The target was a putative nickel-responsive regulator from Pseudomonadota, possibly a single domain of the full protein. Its site combined a helical face with neighboring loops and a strand, and the binder was a nanobody.

Target sequence: MQRMTITLDDDLAAELDAFIERTGALSRSEAIRDLVRTGLANRMDGPEEASCFGVISYAIDQSMRNLASRIPQSRMNRHDQTIASLSVPLDHSTTIDVVVMRGRLGDVSSYAEKLFFERGVLHGNLGLIPVAEDETPHVHHDGEEHPHTHLRVRPAF

Starting nanobody: QVQLVESGGGLVQAGGSLRLSCAASGYTSSIYYMGWFRQAPGKEREGVAAMNTKTGTMLYADSVKGRFTISRDKGKNTVYLQMDSLKPEDTATYYCAASTNKYSFRSLLQWGQGTQVTVSS

This is the structural model for those sequences.
Amino acid sequence: MQRMTITLDDDLAAELDAFIERTGALSRSEAIRDLVRTGLANRMDGPEEASCFGVISYAIDQSMRNLASRIPQSRMNRHDQTIASLSVPLDHSTTIDVVVMRGRLGDVSSYAEKLFFERGVLHGNLGLIPVAEDETPHVHHDGEEHPHTHLRVRPAF
Amino acid sequence: QVQLVESGGGLVQAGGSLRLSCAASGYTSSIYYMGWFRQAPGKEREGVAAMNTKTGTMLYADSVKGRFTISRDKGKNTVYLQMDSLKPEDTATYYCAASTNKYSFRSLLQWGQGTQVTVSS
Repeated sequence: MQRMTITLDDDLAAELDAFIERTGALSRSEAIRDLVRTGLANRMDGPEEASCFGVISYAIDQSMRNLASRIPQSRMNRHDQTIASLSVPLDHSTTIDVVVMRGRLGDVSSYAEKLFFERGVLHGNLGLIPVAEDETPHVHHDGEEHPHTHLRVRPAF
Repeated sequence: QVQLVESGGGLVQAGGSLRLSCAASGYTSSIYYMGWFRQAPGKEREGVAAMNTKTGTMLYADSVKGRFTISRDKGKNTVYLQMDSLKPEDTATYYCAASTNKYSFRSLLQWGQGTQVTVSS
């Protein structure tokens, strides 16, 4: 166990105390450890080829895009790594979308950052879930062993 | 905590070029994007170009692709916007911006003071 001394400016200390009150954390030390762990997980510096799922959410307002750059609804969910998608209309030009992708960390991240730069895409957020492939032998009725790929959620990349 | 200093704006004739620069100082290690927005009178501020400072990925609005190029100094927190083939519709105040959001230039932004770019016919 390592001990550290840190200093916080008054504004940051007040934010930390508000966080503690709002979340019911047991101590300042526990709150700081939780925030540091969450911050490190959100930075998720892993190899570009690492396997993951990406959960992408955003609103898209097509009225903020010129006609040539509008994306028909039928094409918004056609990325080849998309596993599942959901689109909820808010009005004639705006939807809230959720897209679940599976792929390499580099590919999922690149897709998200390009999407979130597009005009009319609002409140873009990417959540990452690191996974690993495990092969588990499975014996069929013919007596032969056939590997099956299973996915296991990892705590980090 | 981050300060952004822009330069390079001015008056230029259509078809001409300008190069904007933006230097970041202060607590810069948390910056994931640096780039540019612009705002013409009576219009909404729009994203122009951005660079992911960790990966080097470059992002461009459709209206400027092929004409504008974002780049940076090696080992420094200075980005440049080379603007070629300028059109009167590029006239705007250009704002340098920096983002601490890992995946989006459009959130958690800190802003420079802005520099005027005017493109005459």

None of these nanobodies was made or assayed, and all structures and binding effects are predictions. Residues are numbered sequentially along each chain, without an antibody numbering scheme.

In the starting model, binder Y33, N52, T57 and L59 gathered around target E113. In CDR3, binder K102 paired with target D45, while binder residues 103 to 106 met a hydrophobic patch including target F116, F117 and L126. This design was the first baseline, and a variant replaced the baseline only by ranking better. All mutations were in the binder.

Y33R with S104I was predicted to be severely damaging. Binder Y33 had hydrogen-bonded to and packed against target E113, and binder S104 had rested on target F116. The variant could not be placed reliably, so the cause was unclear, although branched isoleucine may have crowded the serine's space.

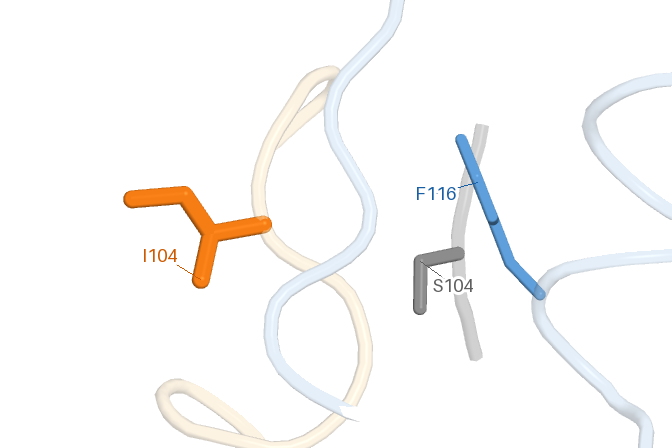
S104I near target F116, with the variant laid onto the earlier pose; close-ups show old side chains in gray, new ones in orange and target residues in blue. Dashes in these pictures mark polar contacts in a single prediction; the description keeps to bonds found in a majority of the models.

The variant carrying N52Y and K102N ranked far worse. The mutations replaced binder N52, a hydrogen-bond partner of target E113, and binder K102, which had bonded to target D45 and the M44 backbone. No dependable pose emerged. Asparagine cannot form a salt bridge, but its effect could not be separated from that of the bulkier tyrosine.

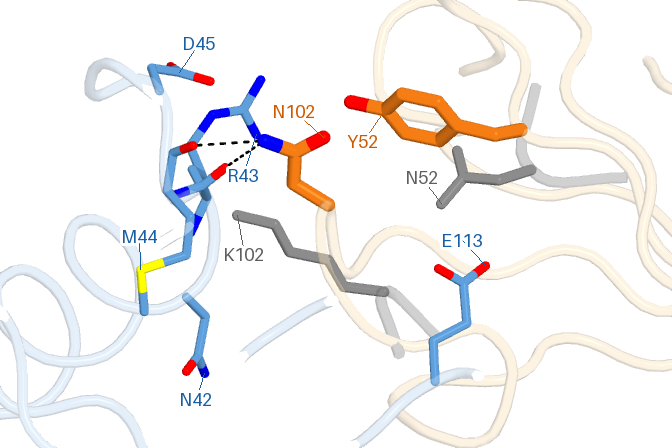
K102N and N52Y with target N42, R43, M44, D45 and E113.

With T57R and R106K, predicted affinity rose. Binder T57 had only packed against target E113, whereas the long, positive R57 formed salt bridges with target E48 and E113, hydrogen-bonded to S109 and packed on S110. Binder R106 had bonded to the backbone of target F116 and F117. K106 instead bonded to the backbone of F116, E118 and V121 and lay against both phenylalanines, its compact amine plausibly suiting the carbonyls at the helix end. Either mutation could have contributed, and both entered the baseline.

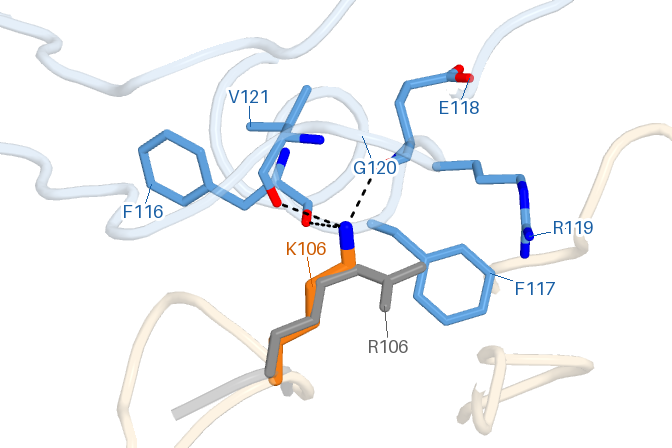
R106K beside target residues F116 through V121.

S104L combined with K106R was predicted to weaken binding sharply. It altered both the small binder residue against target F116 and the lysine that bonded to the nearby target backbone. The resulting complex was too uncertain for its contacts to be read.

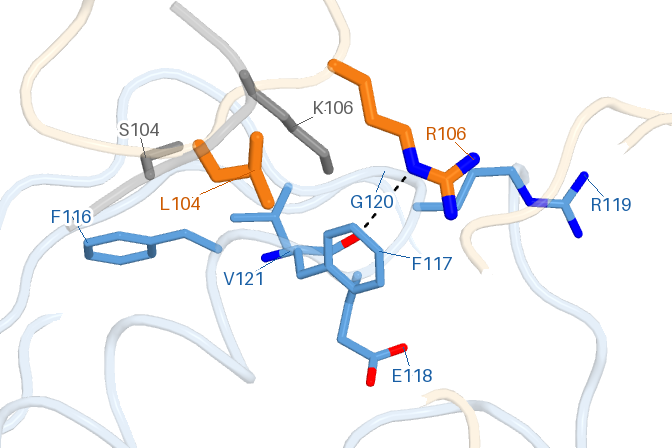
K106R and S104L with target residues F116 through V121.

Pairing S104G with K106R also lowered predicted affinity. Binder G104 lost the serine's contact with target F116, and binder R106 only grazed F116, without the lysine's backbone bonds. This variant differed from the preceding one only at position 104, so leucine appeared more harmful there than glycine, perhaps through crowding.

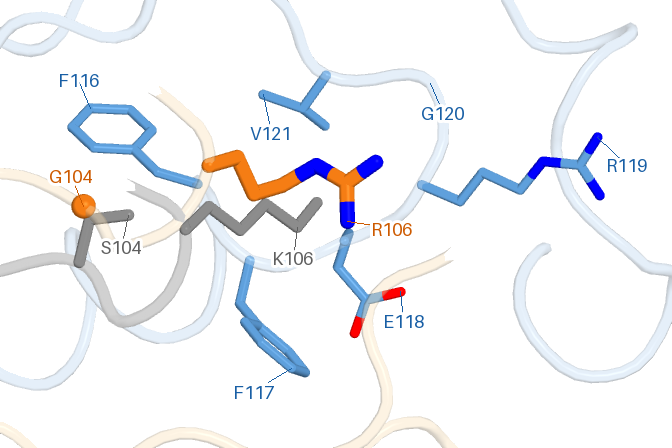
K106R and S104G with target residues F116 through V121.

R57K and S104W together ranked much worse. Lysine kept the charge with which binder R57 had engaged target E48 and E113, while tryptophan put a large ring where serine had met target F116. Without a trustworthy pose, a clash at binder position 104 remained only a possibility.

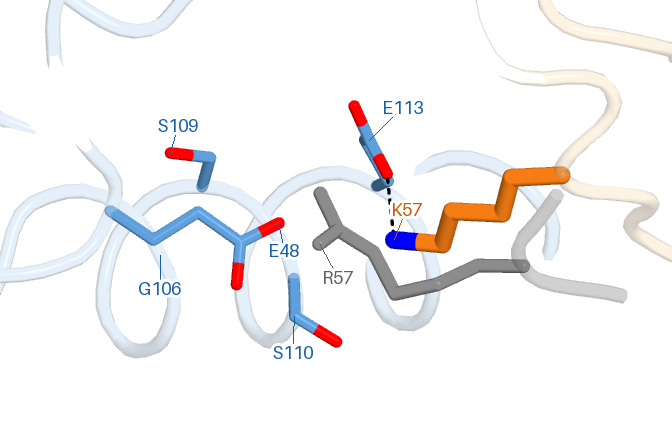
R57K among target E48, G106, S109, S110 and E113.

K102S with Y103L was predicted to be tolerated, and the baseline stood. Binder S102 lost the salt bridge to target D45. Binder Y103 had packed on target S109, F116, L126 and L128, whereas L103 packed on N42 and L126 and made a backbone-to-backbone hydrogen bond with L126. Binder S104 moved from target F116 to G124 and N125. These new contacts along the strand may have offset the losses.

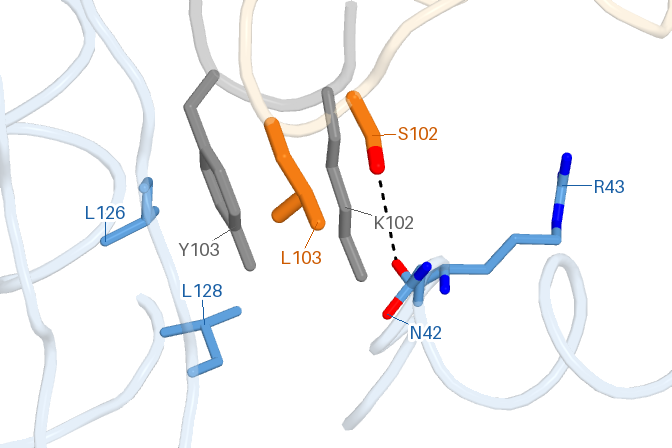
Y103L and K102S with target N42, R43, L126 and L128, the old binder laid onto the new pose.

Predicted affinity fell with A50Y and K102R. Binder Y50 packed on target F117, which alanine had only brushed. Binder R102 gave up the lysine's salt bridge with target D45, bonding instead to the backbone of G39, N42 and R43, close to the positive R43 side chain. Binder Y103 and S104 both lost their packing on target F116, suggesting that the new contacts came at the cost of displacing CDR3.

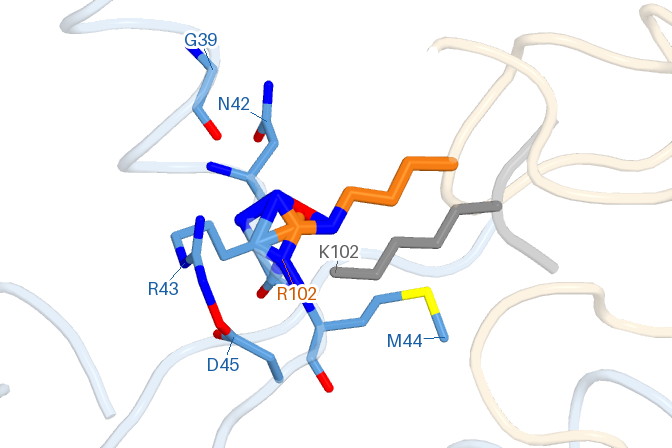
K102R with target G39 and N42 through D45, the old binder laid onto the new pose.

K102R alongside S104N was predicted to strengthen binding. This time binder R102 kept the salt bridge with target D45, though the lysine's bond to the M44 backbone was lost. Binder N104 still packed on target F116 and added a hydrogen bond to the G124 backbone, as suits a small amide, while binder Y103 slipped off F116. The effect of K102R thus seemed to depend on the accompanying mutation. Both were carried forward.

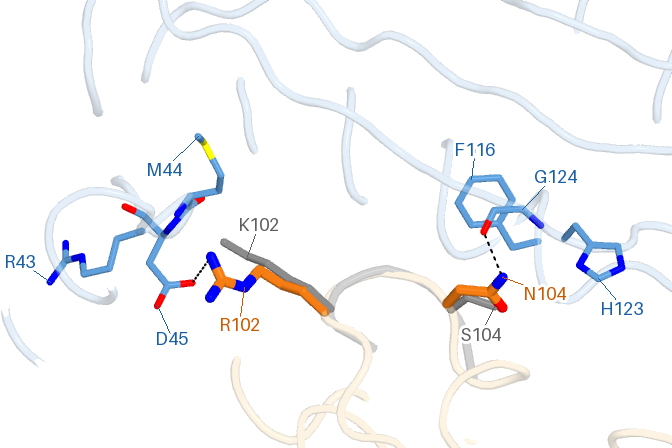
K102R and S104N with target R43, M44, D45, F116, H123 and G124, the old binder laid onto the new pose.

Y32N and K54R left predicted affinity about level and were not kept. Binder Y32 had by now only a marginal contact with target D45, and N32 had no lasting contact. Binder R54 formed a salt bridge with D45 that lysine had not made. It may have added little because binder R102 already paired with that aspartate.

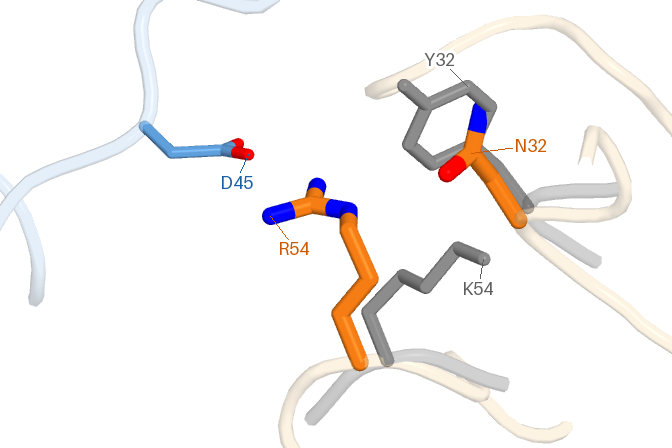
K54R and Y32N near target D45.

R57K with Y103F ranked about the same as the baseline, which was retained. Binder K57 lost the salt bridges to target E48 and E113, hydrogen-bonding to S110 and lying near the like-charged K114. Binder F103 lacked the hydrogen bond that Y103 now made to the target M44 backbone, but kept its packing on S109, L126 and L128 and added F116. That packing may have compensated, or the salt bridges may have mattered less than their appearance suggested.

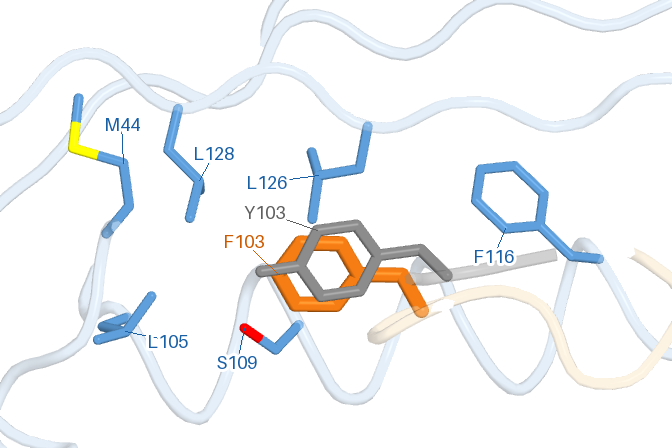
Y103F among target M44, L105, S109, F116, L126 and L128.

The combination of T55L and Y103F was predicted to be neutral and was not adopted. Binder position 55 merely skimmed target E48 with either side chain. Binder F103 again lost the bond to target M44 while staying against S109, L126 and L128, suggesting that hydrophobic packing mattered more here than the tyrosine hydroxyl.

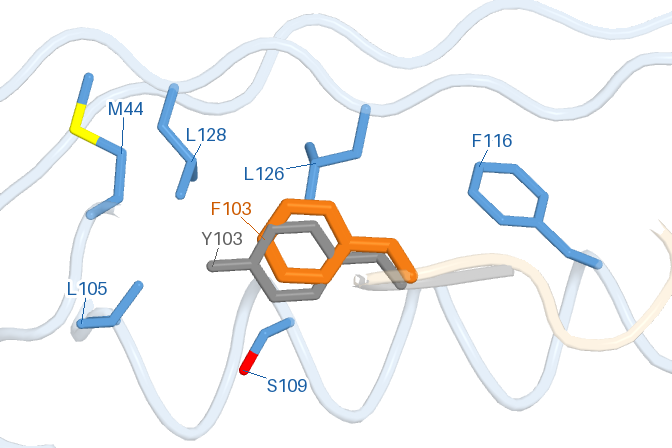
Y103F with target M44, L105, S109, F116, L126 and L128.

T55R plus L59W was predicted to be damaging. Binder R55 gained a salt bridge with target E48 and a hydrogen bond to the G46 backbone. Binder W59 covered target E113, K114 and F117, just as leucine had. The contacts did not explain the decline, although the larger ring may have fitted poorly.

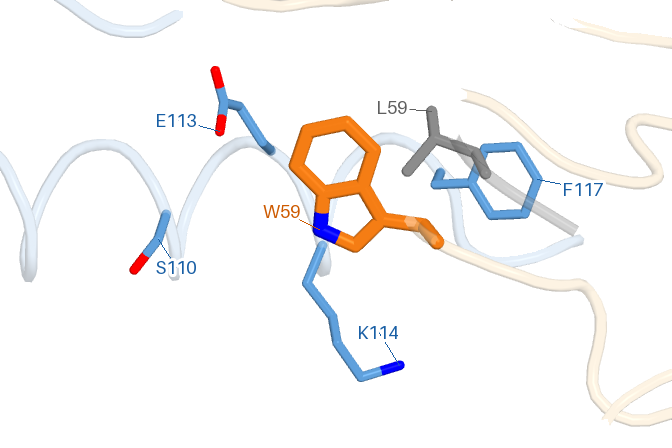
L59W against target S110, E113, K114 and F117.

Y33W with L108D was predicted to be advantageous, and both joined the baseline. Binder W33 kept the packing on target E113 but lost the tyrosine's hydrogen bond. Binder N52 also lost its bond to E113, while binder Y103 gained packing there. Neither leucine nor aspartate at binder position 108 made steady target contact. Closer packing around E113 was one possible explanation, but an indirect effect of D108 could not be excluded.

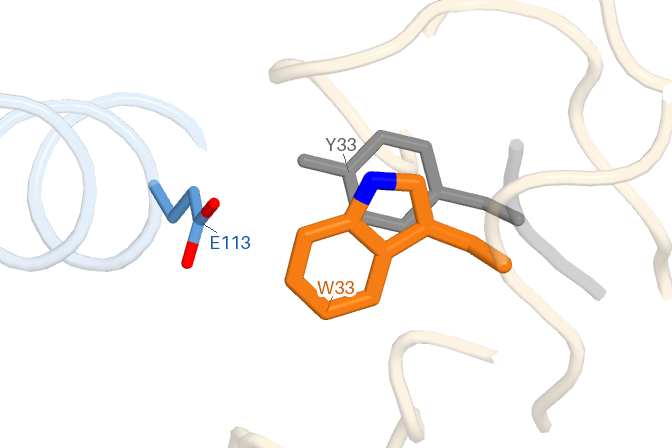
Y33W beside target E113.

After R57Y and N104R, predicted affinity fell steeply. Tyrosine removed the charge that binder R57 had offered target E48 and E113, and arginine put a long, charged chain where binder N104 had fitted against target F116 and G124. No credible arrangement was found, and neither mutation could be singled out.

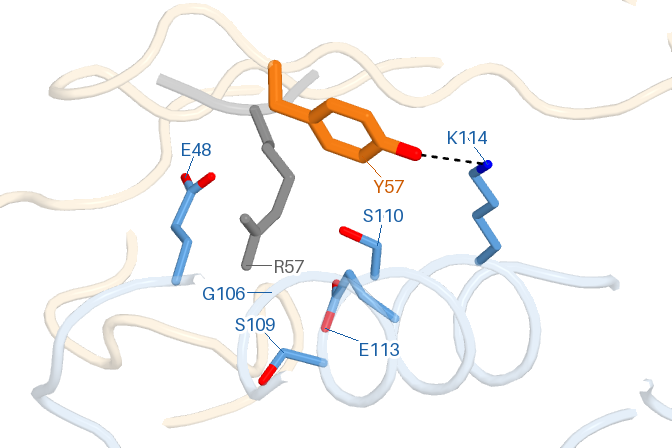
R57Y among target E48, G106, S109, S110, E113 and K114.

The best design overall carried Y33W, T57R, K102R, S104N, R106K and L108D. It ranked far better than the start, and its interface was predicted with confidence.

Final nanobody: QVQLVESGGGLVQAGGSLRLSCAASGYTSSIYWMGWFRQAPGKEREGVAAMNTKTGRMLYADSVKGRFTISRDKGKNTVYLQMDSLKPEDTATYYCAASTNRYNFKSDLQWGQGTQVTVSS

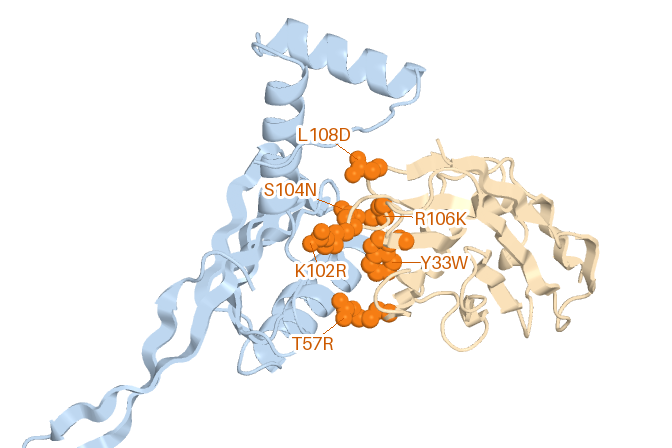
The final complex, with the target in pale blue, the binder in pale orange and side chains that differ from the start as orange spheres.

The predictions favored a binder with a hydrophobic center and positive side chains around it. Binder position 103 suited a hydrophobic residue against target L126, with tyrosine, phenylalanine and, in one pairing, leucine all accommodated. Binder L59 and F105 covered target F117, and W33 lay on target E113. The favored combinations placed binder R57 toward target E48 and E113, R102 toward D45, and K106 against the backbone of F116, E118 and V121, although some substitutions at 57 and 102 were tolerated. Binder position 104 did best with a small polar residue, serine or asparagine, beside target F116.

The predictions argued against large side chains at binder position 104, since every variant with isoleucine, leucine, tryptophan or arginine there ranked far worse. They also disfavored the variants that restored arginine at 106 or put large rings at 50, 52, 57 or 59, though each carried a second mutation. Extra salt bridges from binder positions 54 and 55 brought no predicted gain in the pairs tried.